The target was a bacterial HPr domain-containing protein, or possibly a single domain of it, and the binder was a nanobody of 115 residues.

Target sequence: MRKVNIKFRDVEQVRQFVNTIDKFDASFDLGSGKKVVDAKSILGVMALDLSGPLCLRYHSDDKEIEEKIAPFVYMEA

Starting nanobody: QLQLVESGGGLVQAGGSMRLSCAASRNIDDYIMGWHRQAPGKQRELVAKIYRSAPYYADSVKGRFTISRDNTKNTVYLQMNSLKVEDTAVYYCAAVLFYGSKTYWGQGTQVTVSS

Predicted starting complex, target first:
């Protein structure tokens, strides 16, 4: 299982992220504290607290996933 | 521990070009490398980042700035063209492992664009 810290600047980034991961056959879970949703569900993602970093979890060894989601990886200030 | 050292900043006229460098103390192949900037009185903002060969740019710099890396030198570059006065800021190099949580920061290099 892979765990990645991600952050969205705005709703457009959420849309871009969901469209990006929808291309892959893996399952993606996105969490904020105790709340976990299907990351491929834009409505699910929008129900999370988006003000801070989120935890993305997925099972896949596909390196293309890393390259495509890298723009969303959180860099702590 | 990863140490990052920026260089290449200074004074440049509007419309000019400048290249920043960020030297890392160890191999950076697995890191997302980025440039952020902080203008006086503003929050630090992302300028560009690169993972392997895939770059990403803030809208304000697209088409003017280019991020690149030379893994044999453990160095990341920011080529800044068509500079504007609003690009004036302290530019910081940053690094995070893709699956990591700790971000490493450099000390920053000043870029001043004069009209």

Residues were numbered sequentially along each chain, without an antibody numbering scheme. The target's site combined strand residues (Arg2 to Asn5, and Tyr58), a helical stretch between Lys63 and Phe72, the loop residue Pro53 and a tail running from Val73 to Ala77. It offered nonpolar side chains, notably Val4, Ile69, Val73 and Met75, alongside charged groups and exposed backbone. Every complex described here was a computed model, and every outcome a prediction drawn from such models, not a measurement.

The starting nanobody served as the current lead for the first variant, which had leucine in place of Ala94, a CDR3 residue that grazed target Met75. Predicted affinity decreased. Leu94 and binder Ile32 both packed against Met75, but binder Thr103 lost that contact and Trp105 stopped packing against target Glu76. The added bulk seemed to trade one set of contacts for another.

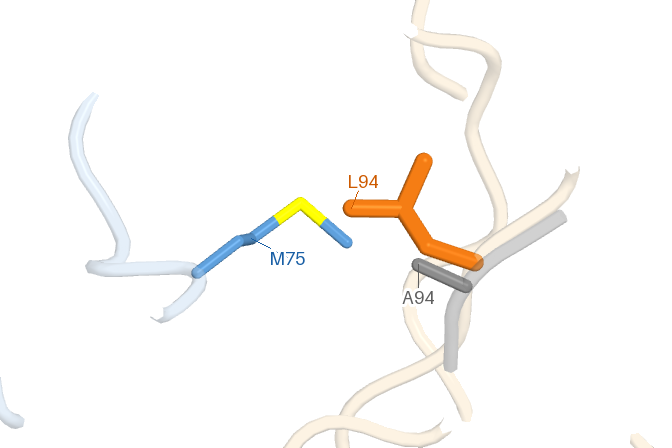
Leucine in place of Ala94 beside target Met75, with the old side chain in gray, the new one in orange and the target in blue. These views use one predicted model apiece and draw its polar contacts as dashes; a bond that most other predictions lack is treated as absent in the text.

Another CDR3 mutation put tryptophan in place of Phe98, whose ring lay against target Val4, Glu66, Ile69, Ala70 and Val73. The variant was predicted to bind far more weakly. No reliable pose emerged, possibly because the larger ring could not fit this patch from that position.

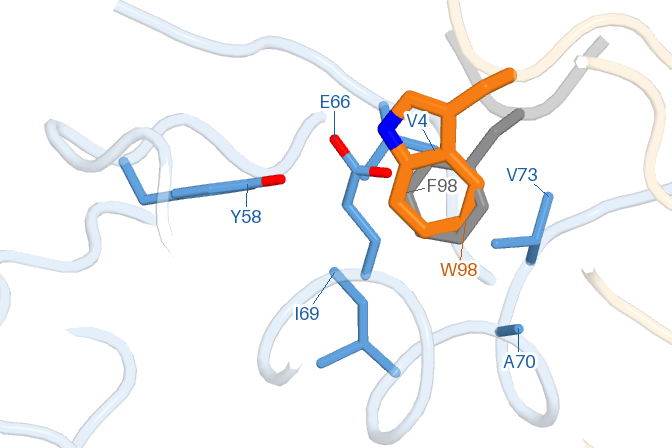
Tryptophan in place of Phe98, with target Val4, Tyr58, Glu66, Ile69, Ala70 and Val73.

In CDR2, tryptophan was tried in place of Tyr51, which hydrogen-bonded to target Glu66 and rested against it and Ala70. Predicted affinity increased, and the variant became the current lead. The pose shifted, bringing Trp51 onto target Val4, Tyr58, Glu66, Ile69 and Val73, while binder Phe98 withdrew from Glu66 and Ile69. Binder Ile32, His36 and Lys49 gained contacts with the target's tail. Covering the nonpolar patch from CDR2 probably seated the whole nanobody better.

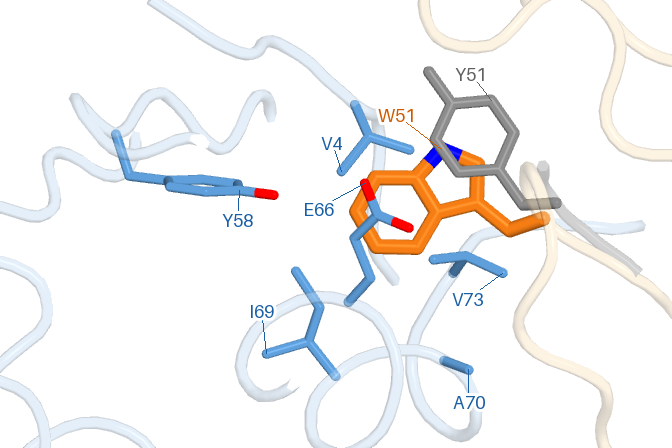
Tryptophan in place of Tyr51 near target Val4, Tyr58, Glu66, Ile69 and Val73, with the old binder laid onto the new pose.

The next variant had phenylalanine in place of Trp51, tyrosine in place of Ser101 and glutamine in place of Thr103. Trp51 covered the nonpolar patch, while the two CDR3 residues only brushed target Tyr74 and Glu76, respectively. Binding was predicted to weaken. Tyr101 reached target Asn5 and Gln103 engaged Met75 and Glu76, but Phe51 touched only Glu66 and Ala70. Poorer coverage of the patch may have outweighed the gains, although no single mutation could be blamed.

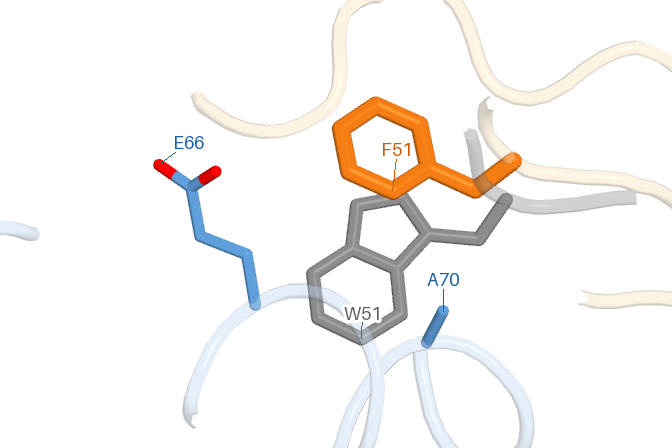
Phenylalanine in place of Trp51 near target Glu66 and Ala70, with the old binder laid onto the new pose.

Glutamine in place of Thr103, at the fringe of target Glu76, was then tested alone. Predicted affinity decreased. Gln103 packed against target Met75 and Glu76 and hydrogen-bonded to the backbone of Tyr74 and Glu76, yet the pose moved and binder Trp51 left target Val4 and Tyr58. In this setting, bonds at the tail apparently came at the expense of packing elsewhere.

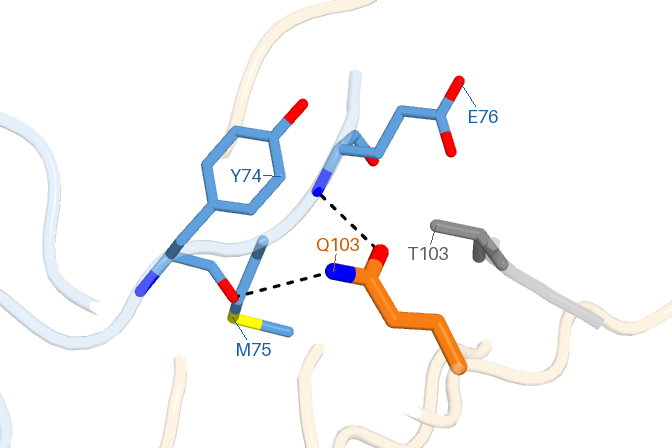
Glutamine in place of Thr103, with target Tyr74, Met75 and Glu76.

Another combination set phenylalanine in place of both Trp51 and Arg52, with glutamine in place of Thr103. Trp51 still covered the patch and Thr103 skirted target Glu76. Binder Arg52 formed a salt bridge with target Glu66 but also lay against the like-charged Arg2. This variant was predicted to bind more tightly, and all three mutations entered the current lead. Phe51 covered target Val4, Glu66, Ile69, Ala70 and Val73, Phe52 lay against Arg2 and Glu66, and Gln103 held Met75 and Glu76. Relief of charge repulsion plausibly helped, though the mutation at 52 was not isolated.

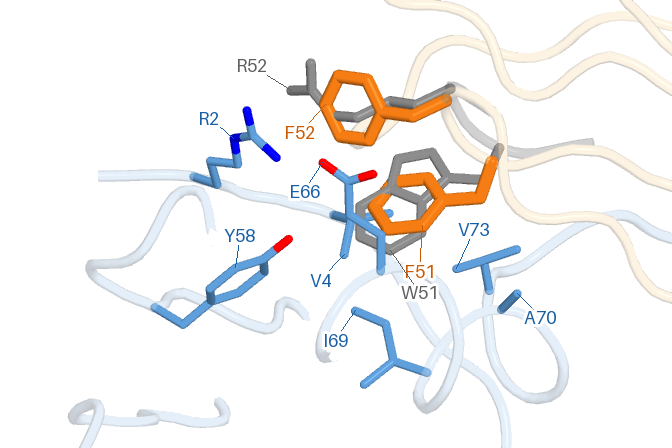
Phenylalanine in place of Trp51 and Arg52, with target residues including Arg2, Val4, Glu66 and Ile69.

The same positions then received valine in place of Phe51, glutamine in place of Phe52 and phenylalanine in place of Gln103, replacing the side chains on the target's patch, Arg2 and tail. Predicted affinity decreased sharply. The complex could not be modelled with confidence, so the loss of both CDR2 rings was only a plausible cause.

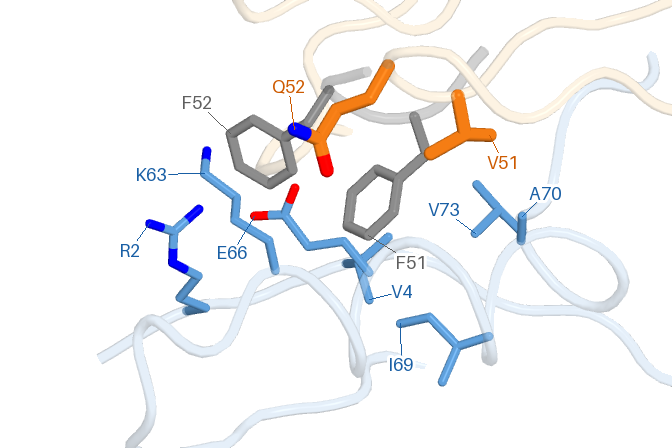
Valine in place of Phe51 and glutamine in place of Phe52, with target residues including Arg2, Val4, Glu66 and Ile69.

In CDR1, glutamine was put in place of Ile32, which contacted target Val73 and Met75. The variant was predicted to bind more weakly. Gln32 kept those contacts and added a hydrogen bond to the backbone of target Tyr74, but binder Leu46 and Ala94 lost Met75. The bond may not have repaid the cost of stripping water from an amide among nonpolar neighbors.

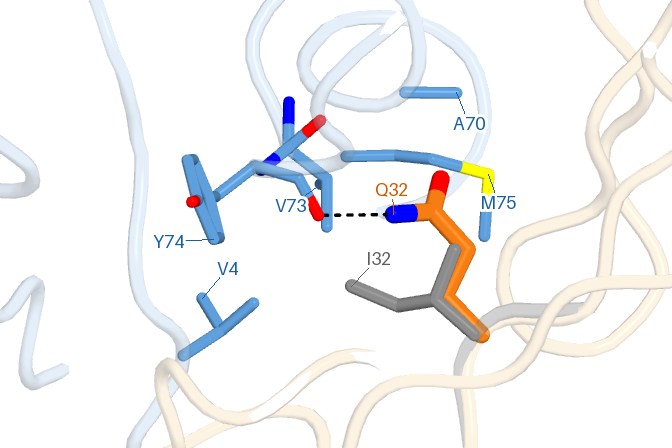
Glutamine in place of Ile32, near target Val73, Tyr74 and Met75.

Next came tyrosine in place of Phe51, leucine in place of Phe52 and proline in place of Phe98. The CDR2 rings covered the target's patch and Arg2, while Phe98 now touched target Val4 and shared a backbone hydrogen bond with Asn5. Predicted affinity decreased. Pro98 preserved both interactions, but Tyr51 retained only target Ala70 and Val73, Leu52 left Arg2, and binder Lys49 lost target Pro71. The contacts suggested that the harm lay mainly around CDR2.

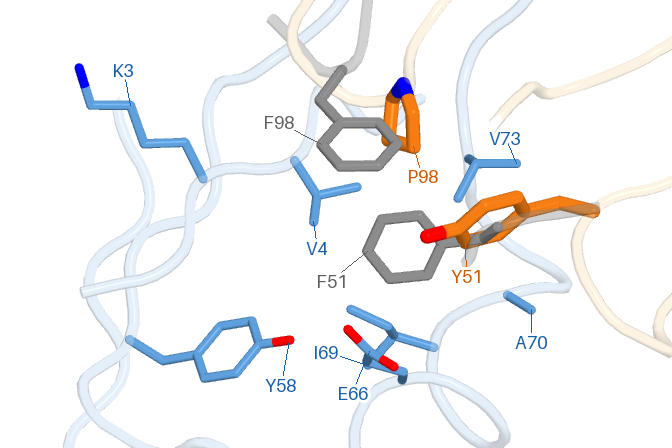
Tyrosine in place of Phe51 and proline in place of Phe98, with target residues including Val4, Ala70 and Val73.

A further variant carried valine in place of Ile32, aspartate in place of Tyr99 and tyrosine in place of Ser101. Ile32 touched target Val73 and Met75, Tyr99 lay against Lys3 and bonded through its backbone to Asn5, and Ser101 scarcely reached Tyr74. Predicted affinity increased, making this the current lead. Val32 kept Val73, Asp99 made little contact, and Tyr101 settled against target Asn5 and Pro53. That ring was the evident addition, but the gain belonged to the three mutations together.

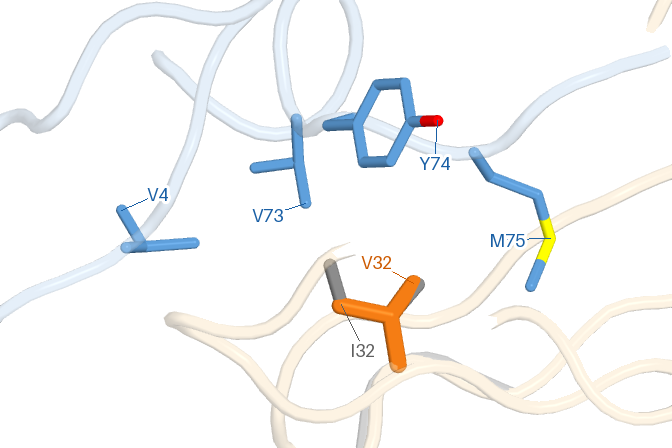
Valine in place of Ile32, with target Val4, Val73, Tyr74 and Met75.

Asparagine in place of Lys49 was combined with phenylalanine in place of Ala94 and glutamine in place of Gly100. Lys49, in CDR2, hydrogen-bonded to the backbone of target Pro71 and Val73, Ala94 touched Met75, and the Gly100 backbone bonded to Asn5. Much weaker binding was predicted, and no dependable pose was found. Shortening the lysine, crowding Met75 or stiffening CDR3 could each have contributed.

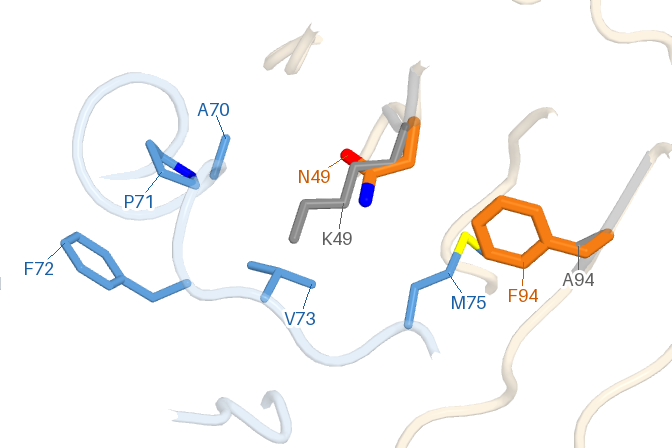
Asparagine in place of Lys49 and phenylalanine in place of Ala94 near target Pro71, Val73 and Met75, with the variant laid onto the earlier design's pose.

Isoleucine in place of Gly34 added a side chain where CDR1 only just met target Met75. Predicted affinity decreased. Ile34 packed against the methionine, but binder Ala94 and Gln103 lost it, and Trp105 lost target Ala77. As with Leu94, extra bulk beside Met75 seemed to displace existing partners.

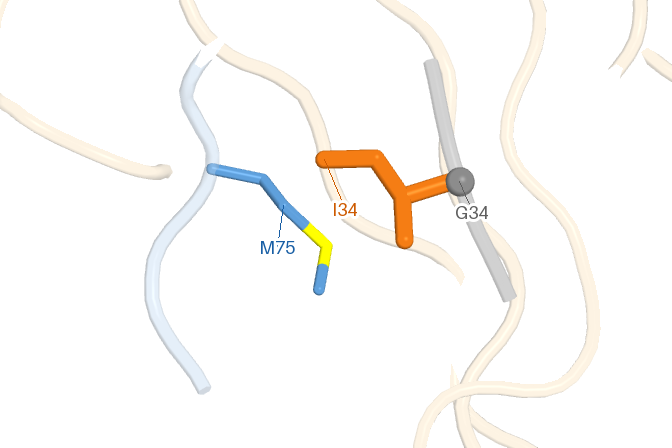
Isoleucine in place of Gly34, beside target Met75.

Aspartate was then tried in place of Ser53, a CDR2 residue in marginal contact with target Lys63 and Glu66. Predicted affinity was essentially unchanged, and the current lead was retained. Asp53 found no lasting partner on the target, so its charge probably remained in solvent.

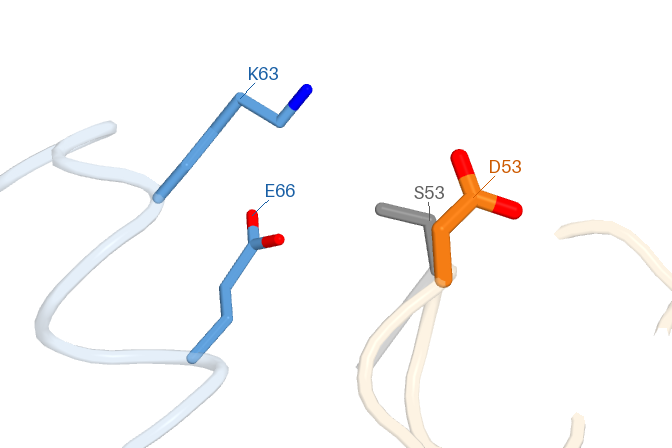
Aspartate in place of Ser53, with target Lys63 and Glu66.

Another variant had valine in place of Pro55, threonine in place of Phe98 and phenylalanine in place of Tyr101. Pro55, in CDR2, grazed target Ala70, Phe98 engaged Val4 and Asn5, and Tyr101 rested on Asn5 and Pro53. The variant was predicted to bind more weakly. Val55 and Phe101 reproduced the old contacts, whereas Thr98 kept the backbone bond but lost Val4. That loss offered a likely, though unproven, explanation.

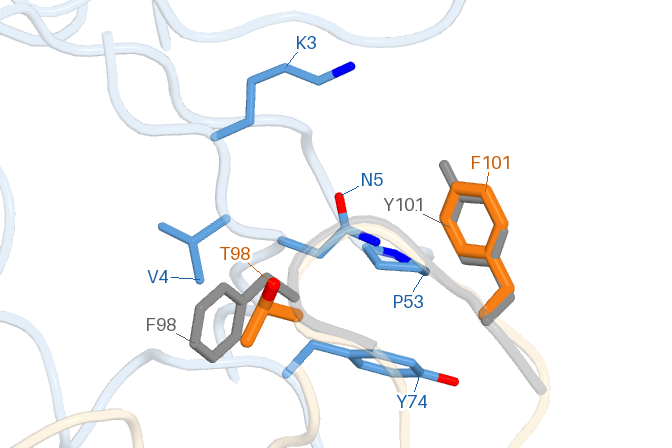
Phenylalanine in place of Tyr101 and threonine in place of Phe98, with target Lys3, Val4, Asn5, Pro53 and Tyr74.

Charges were introduced with lysine in place of Phe52 and aspartate in place of both Tyr56 and Gln103. Phe52 had touched target Arg2 and Glu66, Tyr56 of CDR2 had touched Pro71, and Gln103 had held Met75 and Glu76. Predicted affinity decreased greatly, and no convincing complex was obtained. Repulsion was a reasonable suspicion, since the old pose would have put Lys52 near target Arg2 and Asp103 near target Glu76.

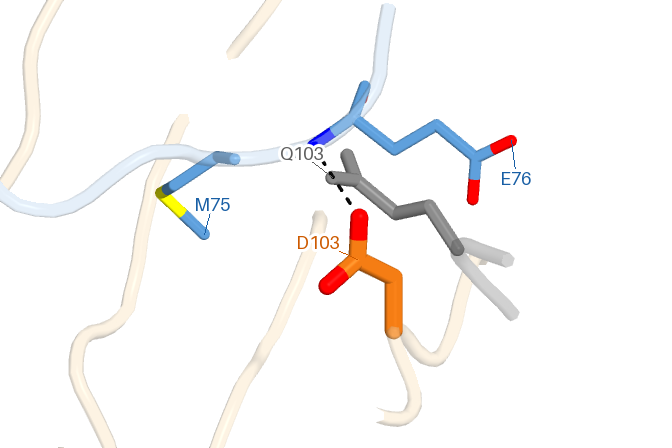
Aspartate in place of Gln103, with target Met75 and Glu76.

Isoleucine in place of Pro55 came with glutamate in place of Asp99 and histidine in place of Gln103. Pro55 lay loosely by target Ala70 and Asp99 by Lys3 and Asn5, while Gln103 gripped the tail. Predicted affinity decreased. Glu99 engaged target Lys3 and Asn5, and His103 added Tyr74 to the glutamine's contacts, but binder Tyr101 lost Asn5 and Trp105 lost Ala77. These mixed changes did not clearly explain the result.

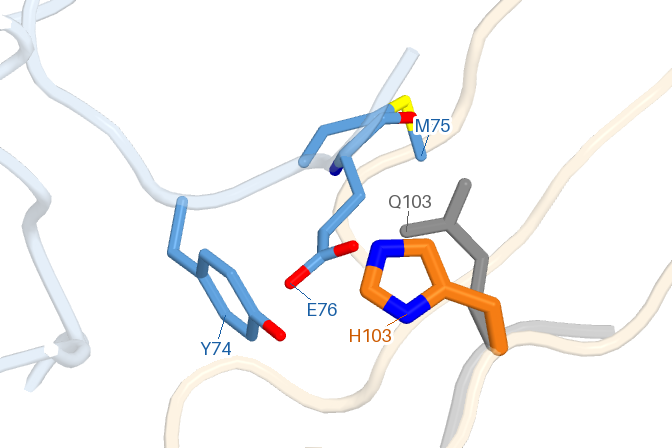
Histidine in place of Gln103, with target Tyr74, Met75 and Glu76.

Glycine in place of Ser53, asparagine in place of Pro55 and proline in place of Phe98 were tested together. The two CDR2 residues hardly met the target helix, whereas Phe98 engaged target Val4 and Asn5. The variant was predicted to bind far more weakly. Pro98 kept the backbone bond but lost Val4, Gly53 and Asn55 made little or no contact, and binder Phe52 left target Arg2. Glycine and proline strongly affect backbone freedom, so both loops may have changed shape.

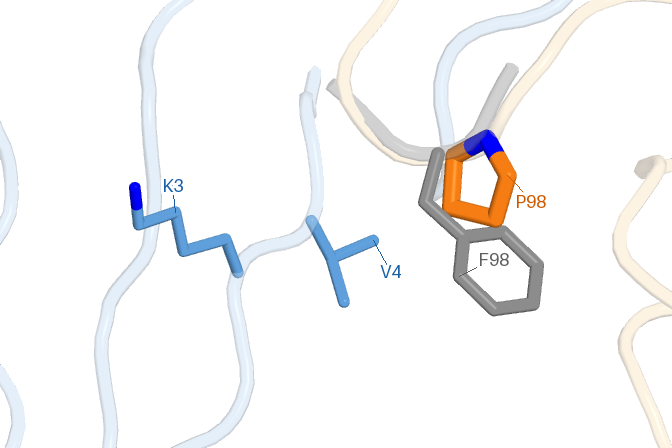
Proline in place of Phe98, with target Lys3 and Val4.

Methionine was put in place of Ala95, at the base of CDR3 and barely within reach of target Met75. Predicted affinity decreased steeply. Met95 gained no packing on the target, and although CDR2 made some new contacts, binder Phe98 and Gly100 lost their hydrogen bonds to target Asn5. The long side chain probably acted indirectly, by disturbing the loop.

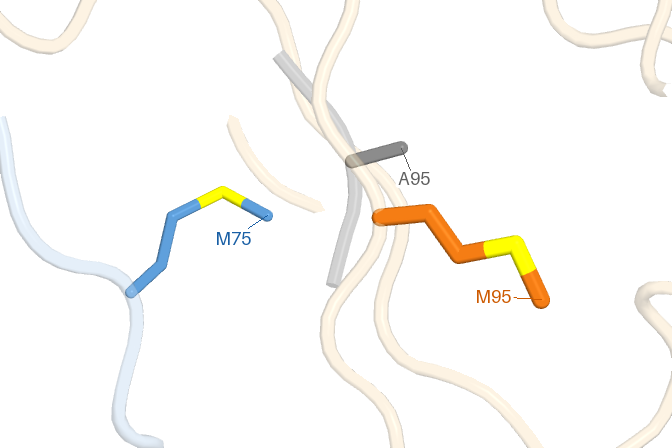
Methionine in place of Ala95, near target Met75.

Tryptophan was tried in place of Phe51, which lay against target Val4, Glu66, Ile69 and Val73. The variant was predicted to bind more weakly. Trp51 kept those contacts and added target Arg2 and Tyr58, but binder Lys49 lost target Pro71 and Phe98 lost its backbone bond to Asn5. The ring that had earlier improved on tyrosine seemed, among different neighbors, to pull other anchors away.

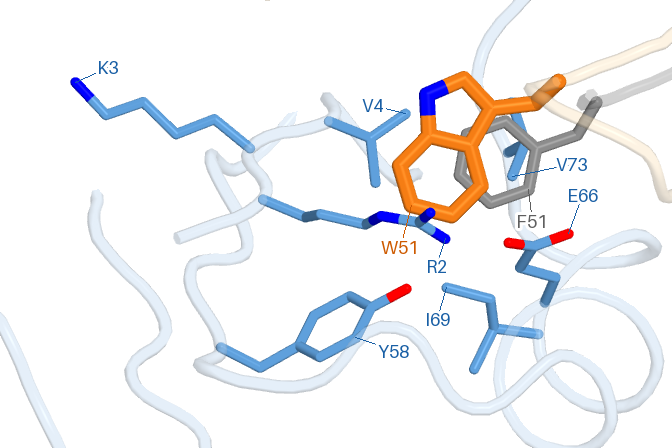
Tryptophan in place of Phe51, with target residues including Arg2, Val4, Tyr58, Glu66 and Ile69.

The best design overall therefore differed from the start by Val32, Phe51, Phe52, Asp99, Tyr101 and Gln103. It was predicted to bind far more tightly than the starting nanobody, and its interface was modelled with confidence.

Final nanobody: QLQLVESGGGLVQAGGSMRLSCAASRNIDDYVMGWHRQAPGKQRELVAKIFFSAPYYADSVKGRFTISRDNTKNTVYLQMNSLKVEDTAVYYCAAVLFDGYKQYWGQGTQVTVSS

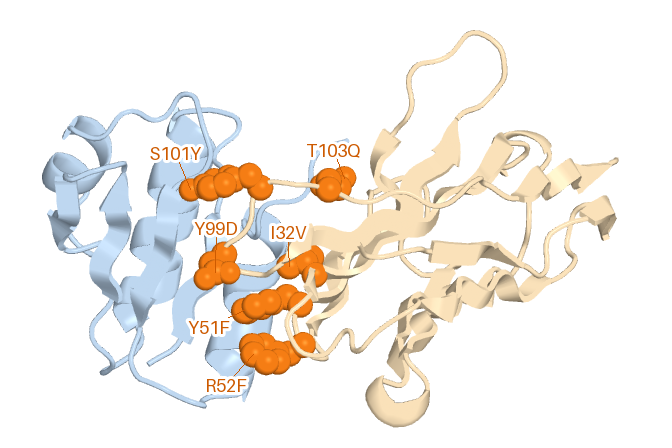
The whole final complex, with the target in pale blue, the binder in pale orange and the side chains that differ from the start as orange spheres.

Taken together, the predictions favored an aromatic ring at binder position 51 over target Val4, Ile69 and Val73, with phenylalanine preferred to tryptophan in the final setting, and an uncharged ring at 52 against target Arg2 and Glu66. In the favored design, binder Lys49 bonded to the backbone of target Pro71 and Val73, and Tyr56 covered Pro71. CDR3 held target Asn5 through the backbone of Phe98 and Gly100, with the ring at 98 on target Val4 and that at 101 on Asn5 and Pro53. Binder Val32, His36, Leu46, Ala94, Val96, Gln103 and Trp105 enclosed the target's tail, although the glutamine was favored only in combination.

The predictions disfavored added bulk at binder positions 34, 94 and 95 near target Met75, glutamine at 32, and every variant that replaced Phe98. Combinations that removed Lys49 or set like charges beside target Arg2 and Glu76 also fared poorly. Above all, they favored holding the nonpolar patch, the strand and the tail at once, since a new contact seldom paid when it loosened one of these.